The target was a bacterial tetratricopeptide repeat protein.

Target sequence: MVSKEDKLKLLVFYKKGLEFYMKREFDKASDYFSKCLEIDPDDGPSKVYLDRCKEYIVTPPPQDWDGVFEMKSK

Starting antibody Fv, numbered sequentially along each chain: VH: EVQLLESGGGLVQPGGSLRLTCATSGFTFSDYSMSWVRQAPGKGLEWVSSYIVSSDFTYYADSVKGRFTISRDNSKSTLSLHMNSLRAEDSALYFCAKTLGPGKGSGPLDSWGQGTLVTVSS VL: DIQMTQSPSTLSASVGDRVTITCRASQSILKYLAWYQQKPGKAPKLLIYTASNLQSGVPSRFSGSGSGTEFTLTISSLQPDDFATYYCQHYYTNRYTFGQGTKVEIK

A model of the two together, with the target as the first chain:
């Protein structure tokens, strides 16, 4: 059960997790995504990033990895 | 050689407080996350709390949240568990355990102490 | 929290038997599961981590498999030293959970 207050707290942790993820600090990023899942165990984006963090801790991405993506901008 | 030694257990009345200490040696203490796991007599293992060193975040089982506080002292290589408002259901053997390295986050617990017994009875 | 359910709770087996213990997670934990062995009066000992990796010093008759929600620990030929209680535990999130344990007894 996730209140409006808890959803806002989740977003703060999620943004922090993405920040550390993009810096290749996957241990820290996973800690923030784990906090997100403590608030909402069913949050899909947090599960995806937590999974990626755990893989990258063992097998880091190539040095030229930019973490993203590309976006067909609007 | 990794060594973990718990102390501070004992007999205490309901509502009382105790401080458990885990003295460690044989590894770089500040590099490894650590946990407290307890086991009531004749029962299974129950995770209590973890200190995650990658973020310095602390985590607690719902049964102890608000009553127990995990902390560490890197200068003494010790992990502590401060237990307040103790209840009969907190009676257990309390183990200190170290996360398998390398890595500063969550992980399996590869080294364990022998435990210190906490008995809460009126 | 993610619940871990072991089966069976107790099993009786003879030396030389193939023993299989199952652990089920209430949601996917990918492969982030450990198995522990505990003998009476002793601390738990890590056997398997990341579902299938054998910890150093653990005999090769122990193996683990599974991912997602279903995991097994197998002892290919049970030895006298293997009569103990076994626990699974996830570390998918920073809030750990243990299974209730499986006691392996001599038949």
């Amino acid at each position: 059960m996730v209140s409006k207050e808890d959803k806002l707290k989740l977003l703060v942790f999620y943004k922090k997790g993405l920040e550390f993820y993009m810096k290749r600090e996957f241990d820290k990023a996973s800690d923030y995504f784990s906090k997100c899942l403590e608030i909402d165990p069913d949050d899909g984006p947090s599960k995806v990033y937590l999974d990626r963090c755990k893989e990258y801790i063992v097998t880091p991405p190539p040095q030229d990895w930019d973490g993203v993506f590309e976006m067909k901008s609007k | 050689e990794v060594q973990l030694l718990e102390s501070g257990g004992g007999l205490v009345q309901p509502g009382g407080s105790l401080r458990l200490t885990c003295a460690t040696s044989g590894f770089t203490f500040s590099d490894y996350s650590m946990s407290w796991v307890r086991q009531a007599p004749g029962k299974g293992l129950e995770w209590v709390s973890s200190y995650i060193v990658s973020s310095d975040f602390t985590y607690y089982a719902d049964s102890v949240k608000g009553r127990f506080t995990i902390s560490r002292d890197n200068s003494k290589s010790t992990l502590s568990l401060h237990m307040n408002s103790l209840r009969a259901e907190d009676s257990a053997l309390y183990f200190c355990a170290k996360t398998l390295g390398p890595g500063k986050g969550s992980g399996p617990l590869d080294s364990w102490g022998q435990g210190t017994l906490v008995t809460v009875s009126s | 929290d993610i619940q871990m359910t072991q089966s069976p709770s107790t099993l009786s087996a003879s030396v030389g038997d193939r023993v299989t213990i199952t652990c089920r997670a209430s949601q996917s934990i990918l492969k982030y599961l450990a198995w522990y062995q505990q003998k009476p009066g002793k601390a738990p000992k890590l056997l398997i981590y990341t579902a299938s990796n054998l910890q150093s010093g653990v005999p090769s008759r122990f193996s683990g498999s599974g991912s997602g929600t279903e995991f097994t620990l197998t002892i290919s030929s049970l030895q006298p030293d293997d009569f103990a209680t076994y626990y699974c535990q996830h570390y998918y999130t920073n809030r750990y959970t243990f299974g209730q344990g499986t006691k392996v007894e001599i038949k």

All structures and binding outcomes described here were computed rather than measured.

The first variant combined heavy S54->N and light Y91->F. Heavy S54 lay against target D27 and hydrogen-bonded to target D31, while light Y91 made a backbone hydrogen bond to target K54. The predicted interaction lost strength against the starting design. Both new residues only grazed the target, and heavy S55 and light N94 lost their backbone hydrogen bonds, suggesting a disturbed fit.

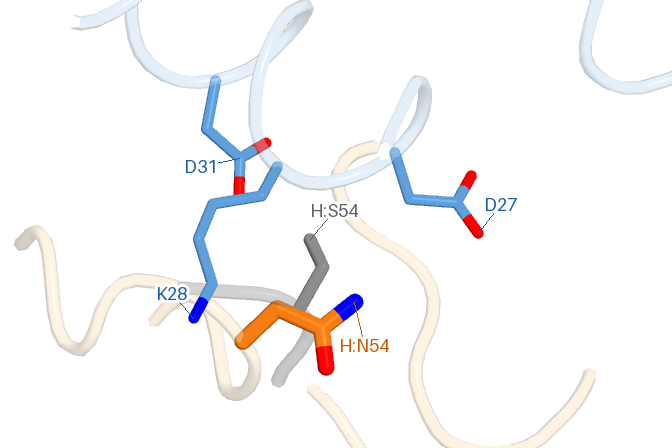
Heavy S54->N is shown with the old side chain gray, the new one orange, and target D27, K28 and D31 blue. The close-ups each come from a single predicted structure, whose polar contacts are dashed; a bond that most other predictions lack is treated as absent in the text.

Next came heavy S55->K and light Y92->V. The serine hydrogen-bonded to target D31, and the tyrosine rested on target L50 and hydrogen-bonded to target D51 and K54. The changes were expected to weaken binding greatly. No reliable pose emerged. Valine probably could not replace the tyrosine's ring and hydroxyl, and lysine may have been too long.

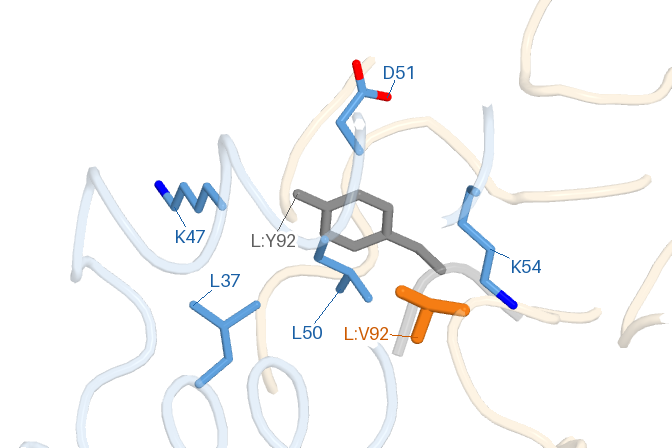
Light Y92->V is shown near target L50, D51 and K54.

Heavy Y59->L and heavy S106->V replaced a tyrosine that touched target K35 and hydrogen-bonded to the backbone of target D31, and a serine that hydrogen-bonded to target K54. The computed verdict was stabilizing for binding, and both changes were carried forward. Heavy L59 only brushed target E38, as heavy V106 did target K54. These contacts did not explain the gain, but the old hydrogen bonds appeared dispensable.

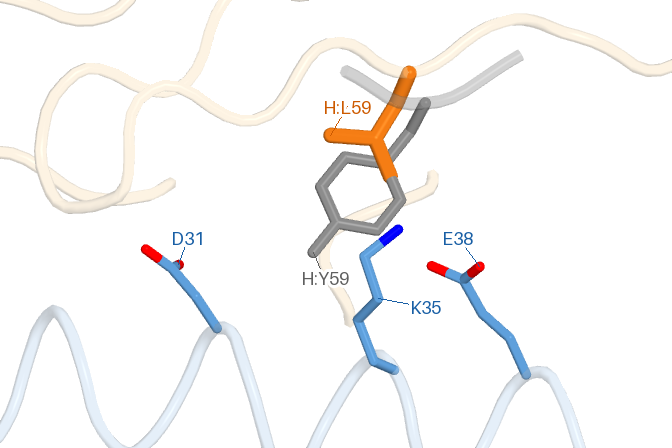
Heavy Y59->L is shown with target D31, K35 and E38.

Heavy S54->K was paired with heavy F57->M. The serine contacted target D27 and D31, and the phenylalanine lay across target D31, Y32 and K35. Predicted affinity fell far below that of the best design so far. The binder could not be placed with confidence, perhaps because lysine crowded the site or flexible methionine stood in poorly for a flat ring.

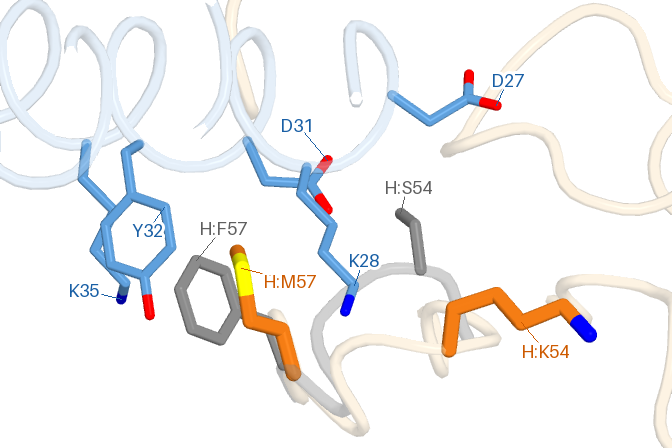
Heavy F57->M and S54->K are laid onto the earlier pose beside target D27, D31, Y32 and K35.

Heavy G105->K and light T93->Y altered residues in faint contact with target D27 and S34, respectively. The pair amounted to a large downgrade in predicted binding. There was no dependable pose to inspect, though either bulky side chain may have lacked room.

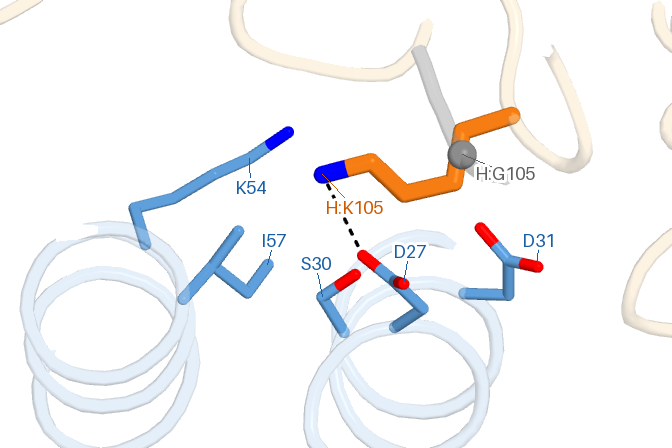
Heavy G105->K is shown near target D27, D31 and K54.

Heavy S54->Y and light N94->T replaced residues that both hydrogen-bonded to target D31, with the asparagine also engaging target S34. Against the best design so far, modelled binding came out far worse. No convincing complex was found, plausibly because the target's carboxylate lost well-placed partners from both chains.

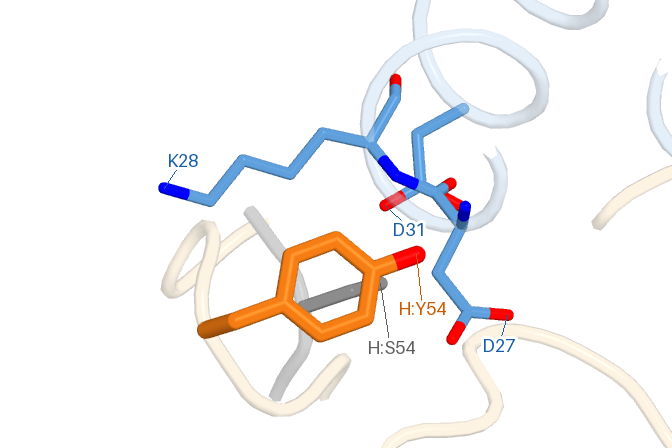
Heavy S54->Y is laid onto the earlier pose beside target D27, K28 and D31.

Heavy G105->S and heavy P108->V both fell in CDR-H3, where the glycine grazed target D27 and the proline had no lasting target contact. The predicted interaction lost strength against the best design so far. Neither new residue touched the target consistently. Glycine permits unusual backbone angles and proline restricts them, so the cost may have come from loop shape.

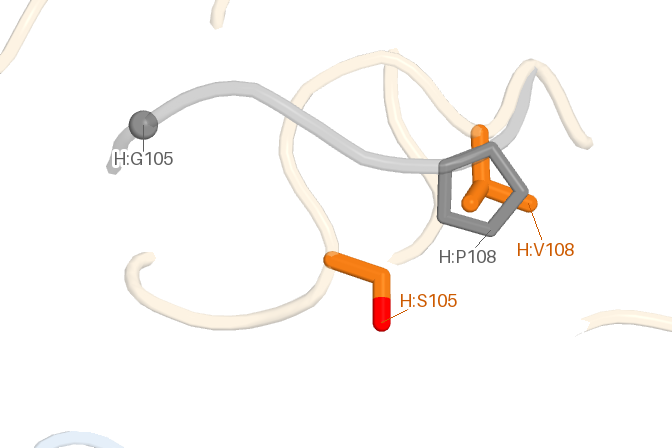
Heavy G105->S and P108->V are shown with the old binder laid onto the new pose and no target residue close enough to draw.

Light T93->V and light N94->P changed neighbours in CDR-L3. The threonine skimmed target S34, and the asparagine hydrogen-bonded to target D31 and S34. The pair was expected to weaken binding. Light V93 brushed target S34 and L50, while light P94 sat against target S34 without the old hydrogen bonds, and light Y91 lost its bond to target K54. Proline's inability to donate a hydrogen bond probably contributed.

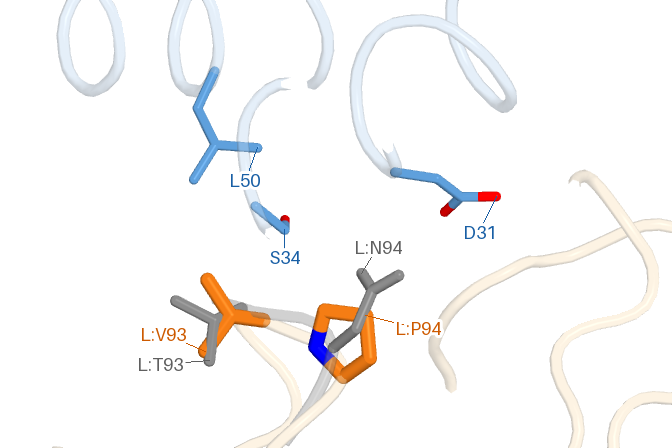
Light N94->P and T93->V are shown with target D31, S34 and L50.

Heavy L100->S and light L30->S replaced a leucine with no steady target contact and one resting on target D51, respectively. The predictions judged the pair stabilizing for binding, and both changes joined the best design so far. Heavy S100 still made no steady contact and light S30 only grazed target D51, but light Y92 now packed against target D51 and K54. Removing a greasy side chain beside an acid may have let the tyrosine settle, though neither change was tested alone.

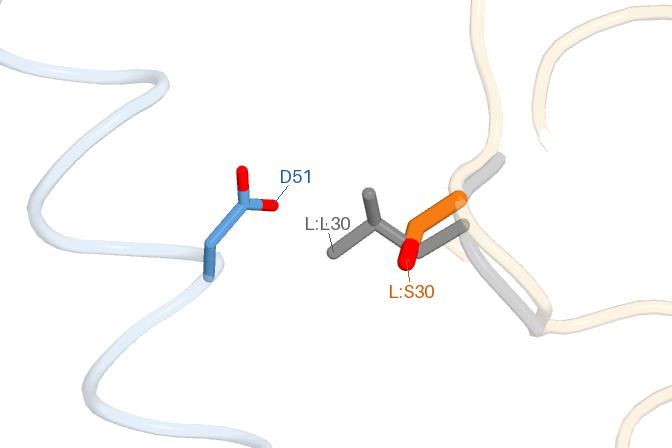
Light L30->S is shown beside target D51.

Heavy S54->G came with heavy P102->S. The serine engaged target D27 and D31, and the proline lightly touched target I57 and V58. Predicted affinity for the target weakened. Heavy G54 merely brushed target K28, heavy S102 had no lasting contact, and heavy S55 lost its backbone bond to target D31. The missing hydroxyl or looser loops could have been responsible.

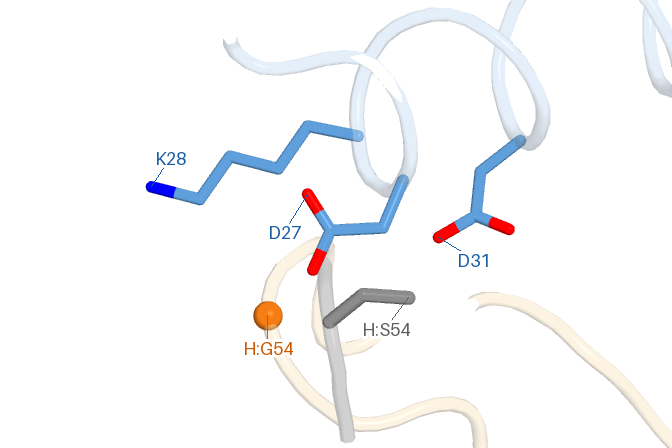
Heavy S54->G is shown with target D27, K28 and D31.

Heavy S54->N was then combined with heavy L59->F, changing the serine bonded to target D31 and the leucine that skimmed target E38. This was a major downgrade in modelled binding. The pose shifted, with heavy N54 against target K28 and heavy F59 against target S34 and K35. New contacts formed elsewhere, but heavy S55 lost its hold on target D31, which apparently mattered more.

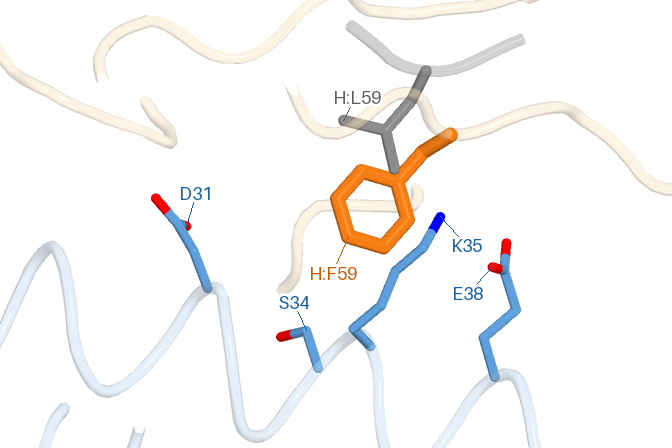
Heavy L59->F is shown with target D31, S34, K35 and E38.

Heavy S55->W and heavy G103->Y replaced a serine bonded to target D31 and a glycine grazing target D27 and I57. Compared with the best design so far, predicted binding was far worse. Heavy W55 covered target F20, K28, D31 and Y32, and heavy Y103 met target I57 and V58. However, the serine's hydrogen bonds vanished and heavy F57 came off target Y32 and K35, so the added packing seemed a poor trade.

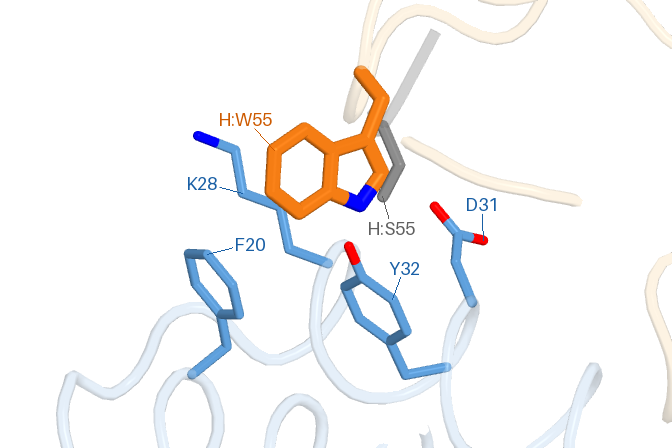
Heavy S55->W is shown with target F20, K28, D31 and Y32.

Heavy S55->R and light S30->G changed the same partner of target D31 and a serine in slight contact with target D51. The predicted interaction lost a great deal of strength against the best design so far. No trustworthy pose resulted. Arginine complements an acid in charge, but it may not have fitted where serine made short-range hydrogen bonds.

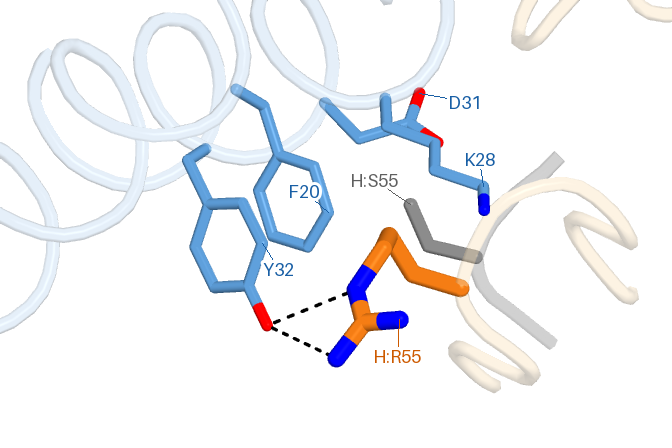
Heavy S55->R is shown near target F20, K28, D31 and Y32.

Light T93->I accompanied light N94->P. By then the threonine rested on target L37, while the asparagine still bonded to target D31 and S34. The changes were expected to weaken binding sharply. Both new residues lay against target S34, the asparagine's bonds disappeared, light Y91 lost its bond to target K54, and light Y92 lost its packing on target D51. This suggested a distorted CDR-L3.

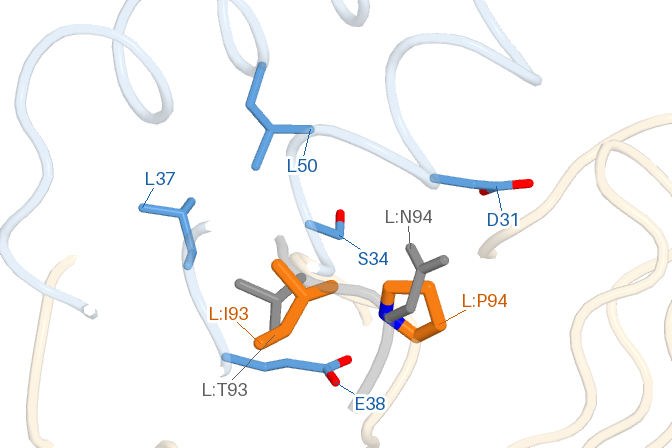
Light N94->P and T93->I are shown near target D31, S34 and L37.

Heavy S54->Y and light N94->R each replaced a hydrogen-bond partner of target D31. The computed verdict was strongly destabilizing for binding. The binder's placement was uncertain, so crowding around that aspartate remained only a plausible explanation.

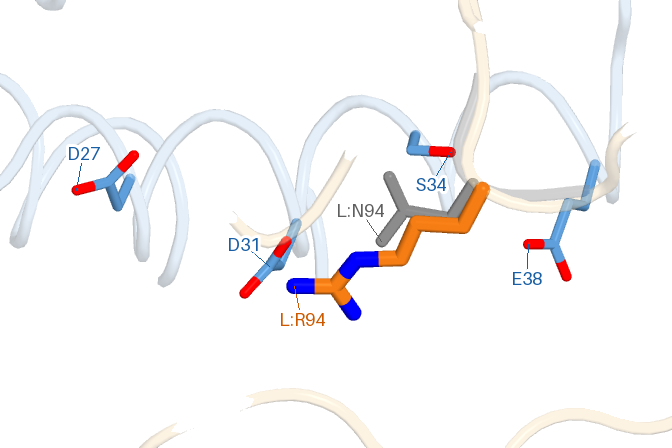
Light N94->R is laid onto the earlier pose beside target D27, D31, S34 and E38.

Heavy F57->H and light S30->N altered the ring lying over target D31, Y32 and K35 and the serine grazing target D51. Predicted affinity stayed about the same, and the changes were not kept. Heavy H57 covered the same residues, suggesting that another flat ring could serve. Light N30 added a hydrogen bond to target D51, with no net benefit for the pair.

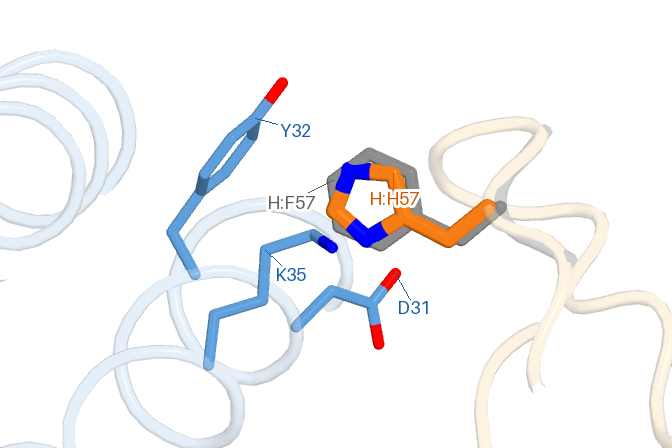
Heavy F57->H is shown with target D31, Y32 and K35.

Heavy S54->N was also tried with light Y92->Q. The serine contacted target D27 and D31, and the tyrosine spanned target L50, D51 and K54. Together they were a steep downgrade in predicted binding. No pose could be assigned reliably. Glutamine probably lacked the ring's broad surface, and asparagine may have unsettled the bonds around target D31.

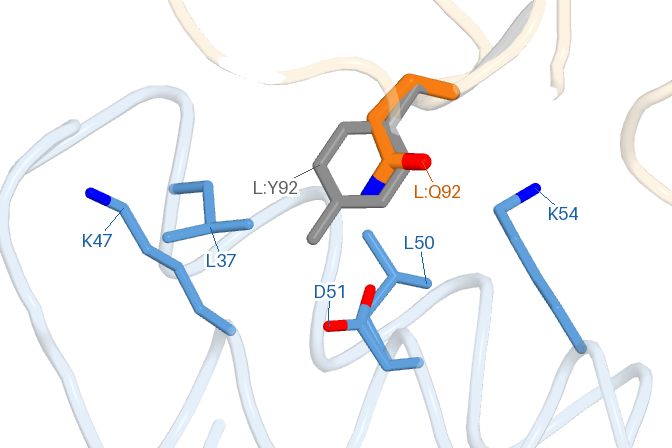
Light Y92->Q is laid onto the earlier pose near target L50, D51 and K54.

The best design overall carried heavy Y59->L, heavy L100->S, heavy S106->V and light L30->S. It had a confidently modelled interface and was predicted to bind far better than the starting design.

Final sequence: VH: EVQLLESGGGLVQPGGSLRLTCATSGFTFSDYSMSWVRQAPGKGLEWVSSYIVSSDFTLYADSVKGRFTISRDNSKSTLSLHMNSLRAEDSALYFCAKTSGPGKGVGPLDSWGQGTLVTVSS VL: DIQMTQSPSTLSASVGDRVTITCRASQSISKYLAWYQQKPGKAPKLLIYTASNLQSGVPSRFSGSGSGTEFTLTISSLQPDDFATYYCQHYYTNRYTFGQGTKVEIK

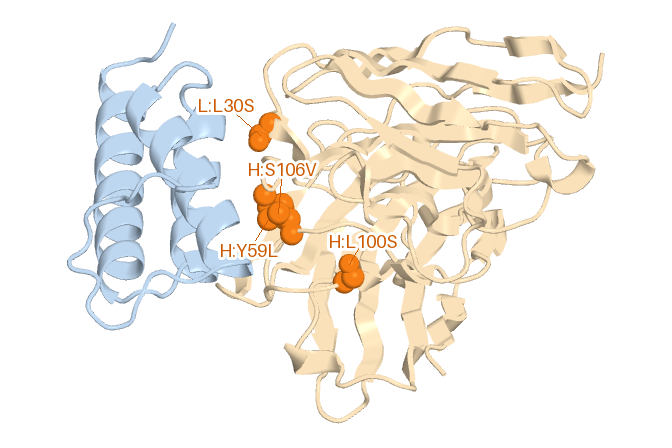
The final complex is shown with the target pale blue, the binder pale orange, and side chains that differ from the start as orange spheres.

The predictions favored compact hydrogen-bond donors around target D31: serine at heavy 54 and 55, and asparagine at light 94, which also engaged target S34. They favored a flat ring at heavy 57 over target D31, Y32 and K35, and tyrosine at light 92 across target L50, D51 and K54. In support, light Y32 and Y91 met target K54, light T93 met target L37, light R95 met target E38, and heavy K104 made a backbone hydrogen bond to target D27.

The predicted gains came outside this core, with aliphatic residues at heavy 59 and 106 and serines at heavy 100 and light 30. Because all changes came in pairs, preferences at single positions remained inferences. Within that limit, the predictions argued against replacing heavy S54 or light Y92, putting long or bulky side chains at heavy 55, giving up the asparagine at light 94, or altering the glycines and prolines tested in CDR-H3.